Designing a minibinder for a probable Fe(2+)-trafficking protein

This site on the probable Fe(2+)-trafficking protein from Pseudomonadota poses a mixed chemical problem. Its loops present oily side chains beside polar backbone groups, and nearby helices add amides and charges. A binder has to cover the nonpolar surface without leaving buried polar groups unpaired.

Target sequence: MSRTIFCTFLQREADGQDFQLYPGELGKRIYNEISKEAWAQWQHKQTMLINEKKLSMMNPEHRKLLEQEMVQFLFEGKDVHIEGYTPPEKQ

Starting binder, 68 residues: GPDSPESEKLYEKLLEKIVSSVKEAMKISSPKETIEFLISLVEKLAKKYPDHKEPLIHFGKQLAQQLQ

Folding the sequences together gives this model.
Amino acid sequence: MSRTIFCTFLQREADGQDFQLYPGELGKRIYNEISKEAWAQWQHKQTMLINEKKLSMMNPEHRKLLEQEMVQFLFEGKDVHIEGYTPPEKQ
Amino acid sequence: GPDSPESEKLYEKLLEKIVSSVKEAMKISSPKETIEFLISLVEKLAKKYPDHKEPLIHFGKQLAQQLQ
Repeated sequence: MSRTIFCTFLQREADGQDFQLYPGELGKRIYNEISKEAWAQWQHKQTMLINEKKLSMMNPEHRKLLEQEMVQFLFEGKDVHIEGYTPPEKQ
Repeated sequence: GPDSPESEKLYEKLLEKIVSSVKEAMKISSPKETIEFLISLVEKLAKKYPDHKEPLIHFGKQLAQQLQ
């Protein structure tokens, strides 16, 4: 049975992740607040960033940059599209 | 516990162990062989350090995708 959470990214209830996939306090927040659907969107964005910026997961500075991008995307609304919603800045 | 500073420090050490081992494998192996080695190494580390299993597996998949 999947866990239902309120997904901060989607701003609605959605299926939570099966496991804590990221370590530490940030990983705990992601596990509690970010749905499977939201995580999948981040994984897609992460791939785009890696390709555009020529990043390597073997480089710790690049992993730190990706972590910063992850936080901005998941929690701070950077580059977020919510279908059927018009962002306030176009008012 | 698994979210303590000591646990996060261990996780970072395990990542660097994976990275260094993969770099050595890349010197003598094809991308496919290196990915197979990476998967095996991650499985061994996940079994040895069960508190870090899921983050290690996740990292391993990300690195393997990039090595393809």

Every complex here is a computer model, so the structures and binding outcomes are predicted rather than measured. Each design is made from, and compared with, the best design so far.

1. The binder's Val19 in helix 1 and Leu63 in helix 3 both touch target Met58. What does p.Val19Met + p.Leu63Gln do? Predicted binding is much weaker, and no reliable complex emerges. Extra length at one position or polarity at the other may disrupt the nonpolar seat for Met58, but the two swaps cannot be judged separately.

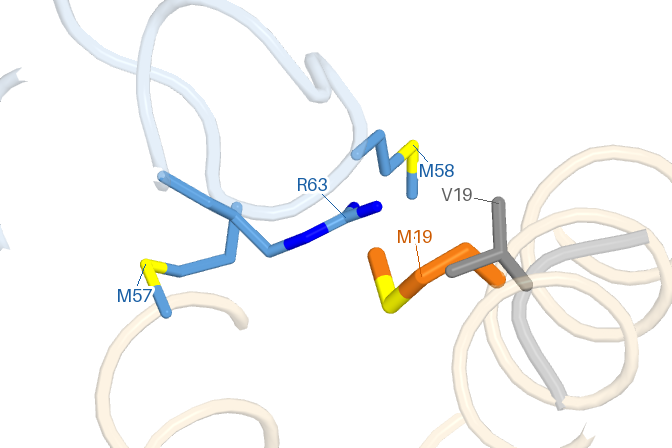
The p.Val19Met swap beside target Met57, Met58 and Arg63, with the old side chain gray, the new one orange and target residues blue. In every panel, a dashed line is a polar contact in that particular model; the text goes by what most predictions agree on, which may be fewer bonds.

2. Binder Glu54, in helix 3, lies against target Phe19. How does p.Glu54Val fare? It scores far below the starting design, with no trustworthy placement on the target. Although valine is oily, its short, branched side chain may suit both the helix and the reach to Phe19 poorly.

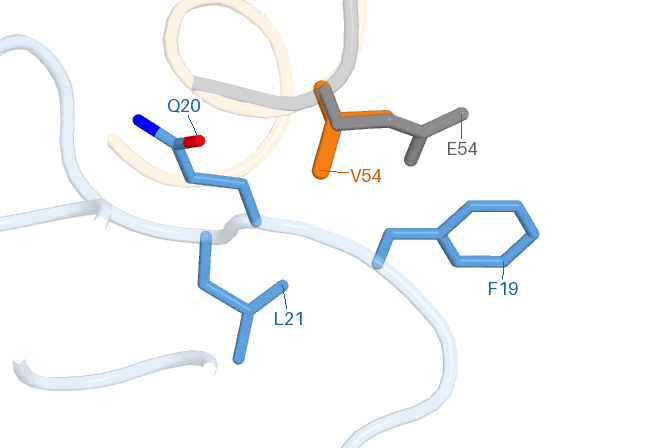
The p.Glu54Val swap near target Phe19, Gln20 and Leu21.

3. In helix 3, binder Gln62 hydrogen-bonds to target Gln46 and touches Met57. What follows from p.Gln62Leu? The swap is expected to reduce affinity. Leucine touches both residues but cannot make the hydrogen bond, which probably accounts for the cost. Elsewhere, binder Glu54 gains contact with target Leu21, while binder Asp3 loses target Gly24.

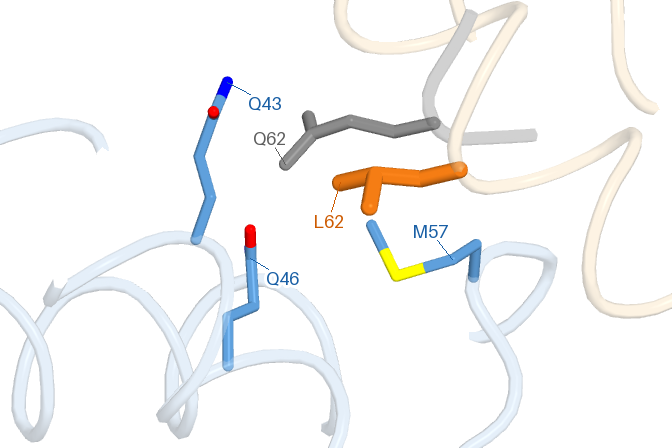
The p.Gln62Leu swap with target Gln43, Gln46 and Met57.

4. What happens with p.Glu54Gln, which replaces the binder acid resting on target Phe19 with an amide? Predicted binding is stronger, and this becomes the best design so far. Gln54 still touches Phe19, so the contacts alone do not explain the gain. Keeping glutamate's length without its charge may make lying against an aromatic ring less costly.

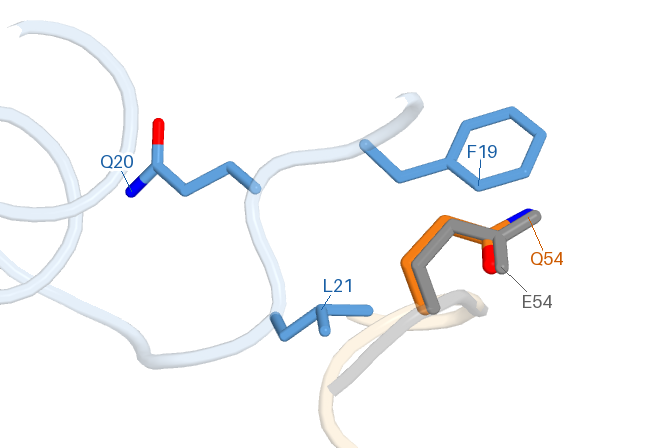
The p.Glu54Gln swap near target Phe19, Gln20 and Leu21.

5. Binder Val22, in helix 1, only grazes target Met58. What is the effect of p.Val22Pro? It is predicted to weaken binding greatly, and the model finds no convincing complex. Proline lacks the backbone NH needed for helical hydrogen bonding, so it probably distorts helix 1.

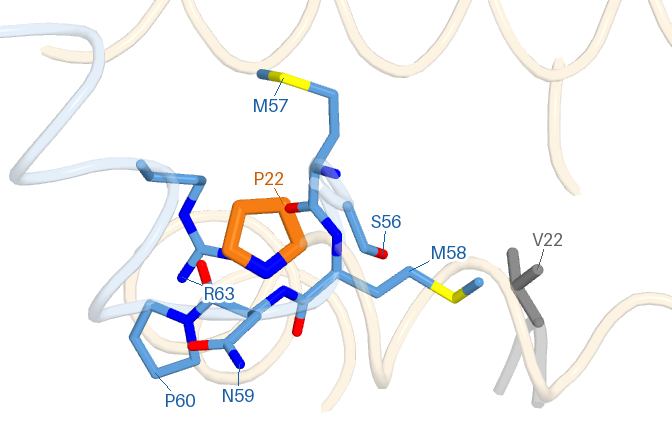
The p.Val22Pro swap overlaid on the earlier design's pose, near target Met57, Met58, Pro60 and Arg63.

6. Binder Gln62 hydrogen-bonds to target Gln46 and touches Met57. One turn along, binder Gln66 hydrogen-bonds to the backbone of target Leu55 and Met57 and touches Ser56. How does p.Gln62Leu + p.Gln66Trp compare? It scores below the best design so far. Leu62 touches only Met57, while Trp66 keeps the Leu55 bond and covers Ser56, Met57 and Met58. Binder Val22 gains contact with Met58, but binder Phe59 loses Met57. The added packing apparently fails to repay the lost hydrogen bonds, though tryptophan's own effect is not isolated.

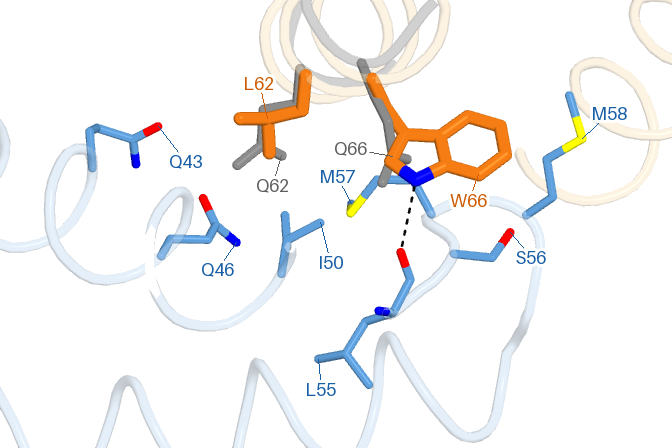
The p.Gln62Leu + p.Gln66Trp swaps with target Gln46, Leu55, Ser56, Met57 and Met58.

7. Binder Gln54 sits against target Phe19. What does p.Gln54Asp bring? Predicted binding is weaker, so glutamine stays. Aspartate still touches Phe19, but it restores the negative charge on a shorter side chain, which plausibly suits this aromatic neighbor less well.

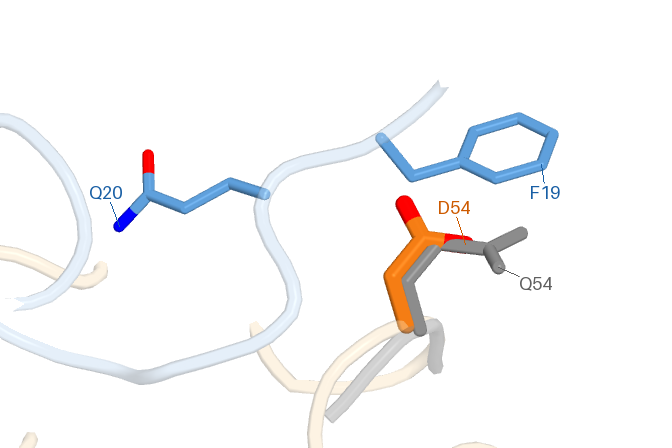
The p.Gln54Asp swap beside target Phe19 and Gln20.

8. Binder Glu8, in helix 1, touches target Gly24, while binder Gln66 bonds to the backbone of target Leu55 and Met57 and touches Ser56. What comes of p.Glu8Gly + p.Gln66Val? The pair is expected to reduce affinity sharply. Gly8 makes no lasting contact, and Val66 merely brushes Met57. Binder Asp3 also loses its bond to target Gln20, and binder Met26 its contact with target Met58. Lost hydrogen bonds and a more flexible helix could both contribute.

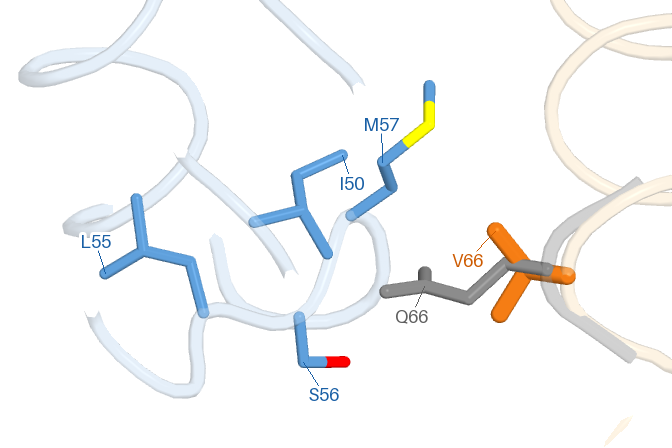
The p.Gln66Val swap with target Ile50, Leu55, Ser56 and Met57.

9. Binder Val19 leans on target Met58 from helix 1. Where does p.Val19Pro leave the design? It scores far below the best design so far and has no dependable bound arrangement. Proline likely bends or loosens the helix just where it meets Met58.

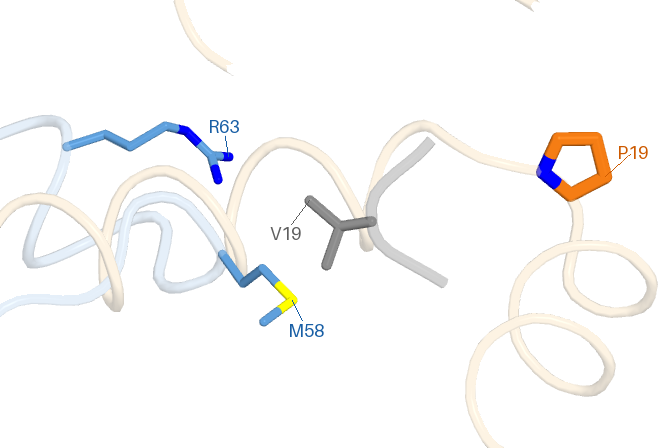
The p.Val19Pro swap overlaid on the earlier design's pose, with target Met58 and Arg63.

10. Binder Glu16, in helix 1, forms a salt bridge with target Arg63. What does p.Glu16Tyr do? The swap is predicted to weaken binding. Tyrosine finds no consistent partner, and the bond from binder Asp3 to target Gln20 also disappears. An aromatic ring can stack on arginine, but here it seems not to replace the charge pair.

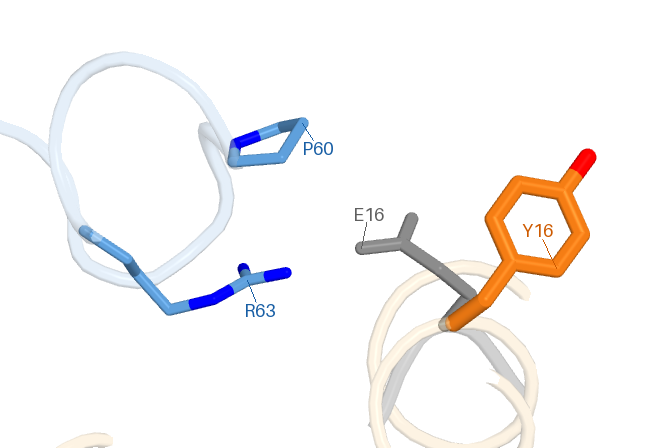
The p.Glu16Tyr swap near target Pro60 and Arg63.

11. Binder Tyr11, also in helix 1, rests on target Pro23. How does p.Tyr11Asp fare? Predicted binding is far weaker, and the binder cannot be placed with confidence. Aromatic rings pair well with proline, and a small charged group is probably a poor substitute for that broad surface.

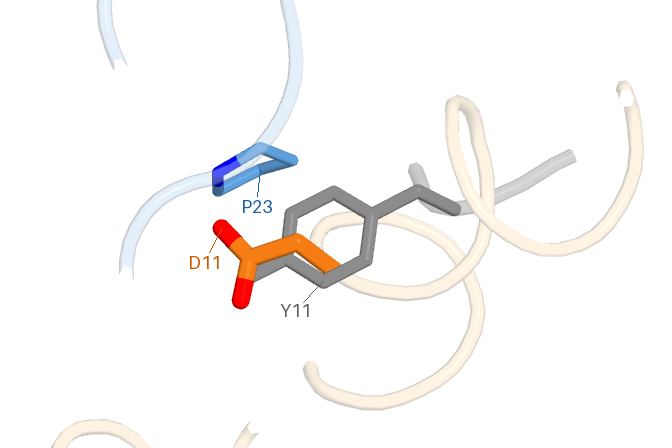
The p.Tyr11Asp swap beside target Pro23.

12. Asp3, in the binder's opening loop, hydrogen-bonds to target Gln20, touches Gly24 and sits near the like-charged Glu25. What results from p.Asp3Thr? This design scores below the best design so far. Threonine keeps the Gly24 contact and removes the repulsion, but loses the hydrogen bond, which may matter more in this setting.

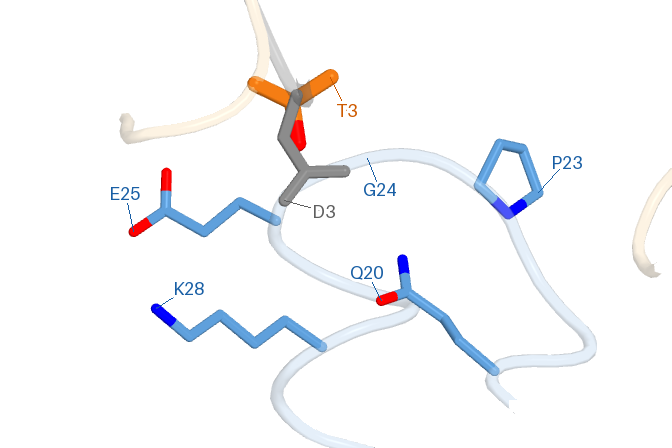
The p.Asp3Thr swap with target Gln20, Pro23, Gly24, Glu25 and Lys28.

13. Binder Leu67, in helix 3, has no persistent contact with the target. What is the effect of p.Leu67Arg? It is expected to reduce affinity greatly, and no credible complex forms in the model. Direct contacts do not explain this. Leucine may support the binder's own packing in a way that charged arginine cannot.

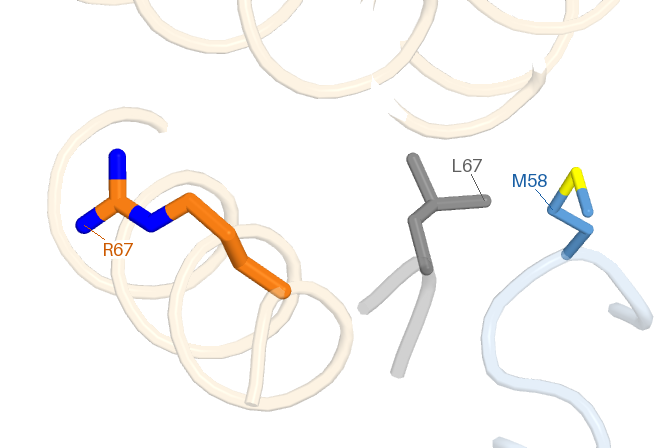
The p.Leu67Arg swap overlaid on the earlier design's pose, near target Met58.

14. What about p.Leu67Ala, which shortens that same binder leucine with no regular target partner? Predicted binding is weaker. Alanine likewise makes no lasting target contact, and binder Met26 loses touch with target Met58. This suggests that leucine's nonpolar bulk helps position the residues around Met58.

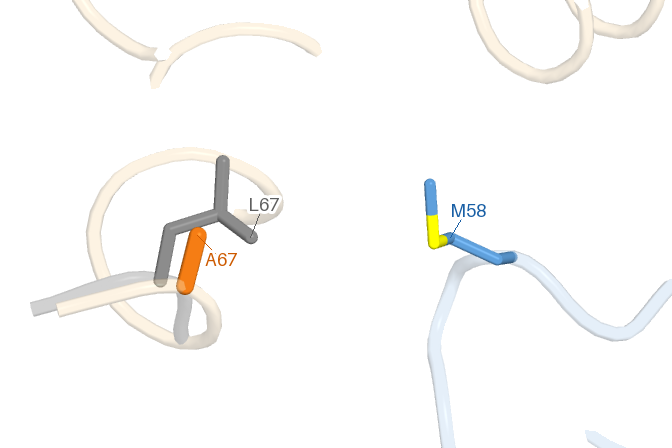
The p.Leu67Ala swap near target Met58.

15. Pro2, in the binder's opening loop, has no stable target contact, and binder Leu15 in helix 1 touches target Arg63. How does p.Pro2Leu + p.Leu15Met compare? The pair is expected to enhance affinity greatly, and both swaps are carried forward. Leu2 lies against target Gln20 and Pro23, and its backbone hydrogen-bonds to that of Gly24, while Met15 only skims Arg63. Binder Glu8 gains target Pro23, and binder His58 gains target Tyr22. Binder Asp3 gives up its Gly24 packing and its close approach to target Glu25. Replacing proline frees a backbone NH and adds nonpolar reach, a plausible explanation, although neither swap is tested alone.

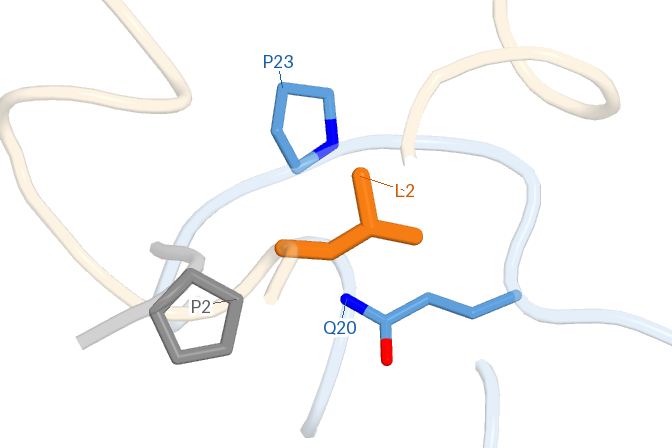
The p.Pro2Leu swap beside target Gln20 and Pro23.

16. Binder Phe59, in helix 3, touches target Met57 and Arg63. What follows from p.Phe59Lys? The design scores far below the best design so far, with no reliable docking. Lysine removes an aromatic surface from Met57 and would bring a positive charge near Arg63, and either change could be responsible.

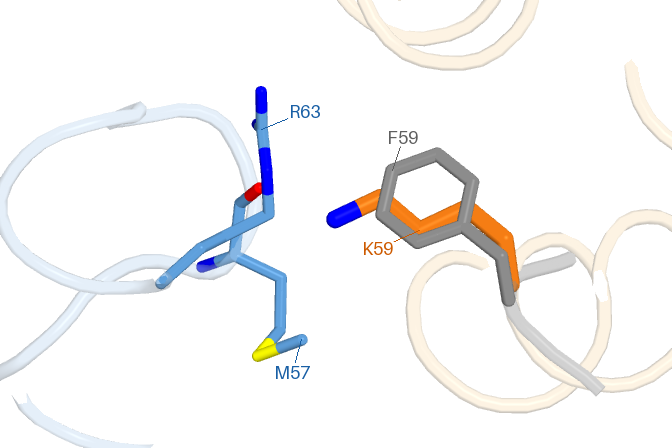
The p.Phe59Lys swap overlaid on the earlier design's pose, with target Met57 and Arg63.

17. Binder Asp3 now only brushes target Gln20, Gly24, Glu25 and Lys28, while binder Pro55 in helix 3 nestles against target Leu21, Tyr22 and Pro23. What does p.Asp3Ser + p.Pro55Trp do? It is predicted to weaken binding severely, leaving no well-defined complex. Tryptophan may be too large for proline's niche, but a contribution from serine cannot be excluded.

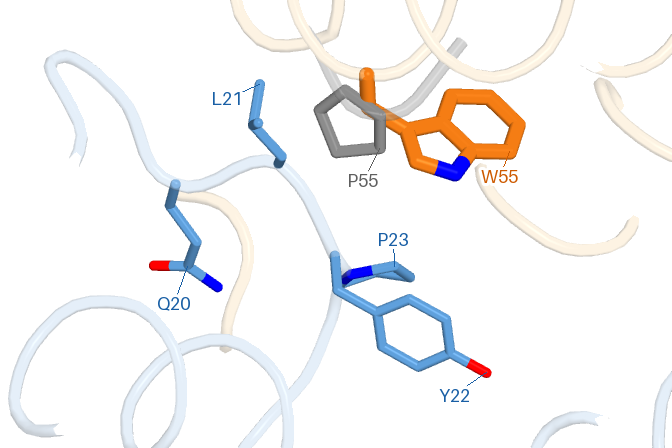
The p.Pro55Trp swap with target Gln20, Leu21, Tyr22 and Pro23.

The best design overall is design 15, which carries p.Pro2Leu + p.Leu15Met + p.Glu54Gln. Its interface is modeled with confidence, and its predicted binding is much stronger than that of the starting binder.

Final sequence: GLDSPESEKLYEKLMEKIVSSVKEAMKISSPKETIEFLISLVEKLAKKYPDHKQPLIHFGKQLAQQLQ

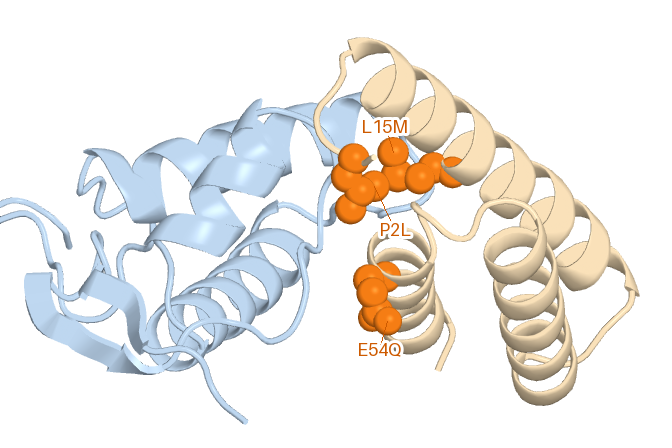
The whole final complex, with the target pale blue, the binder pale orange and side chains that differ from the start as orange spheres.

The predictions favor a binder that covers two target loops with closely fitting side chains. Along the loop from target Phe19 to Gly24, that means an aromatic ring at binder position 11 and neutral glutamine at 54, rather than an acid or valine. The favored design also sets compact Pro55 against this loop, with binder His58 touching target Leu21, Tyr22 and Trp39. Binder Leu2 adds packing and a backbone hydrogen bond, though its predicted benefit is seen only together with Met15.

At the other loop, target Met58 is surrounded by binder Val19, Lys23, Met26 and Leu63, while aromatic Phe59 of the binder spans target Met57 and Arg63. The models favor specific polar partners around this patch: an acid at binder position 16 for target Arg63, and glutamines at 62 and 66 for target Gln46 and the loop backbone. They also favor keeping bulky, nonpolar Leu67 in the binder despite its lack of steady contact. They disfavor prolines within helix 1, charges in place of the binder's Tyr11, Phe59 or Leu67, and trading hydrogen bonds or the salt bridge for nonpolar bulk.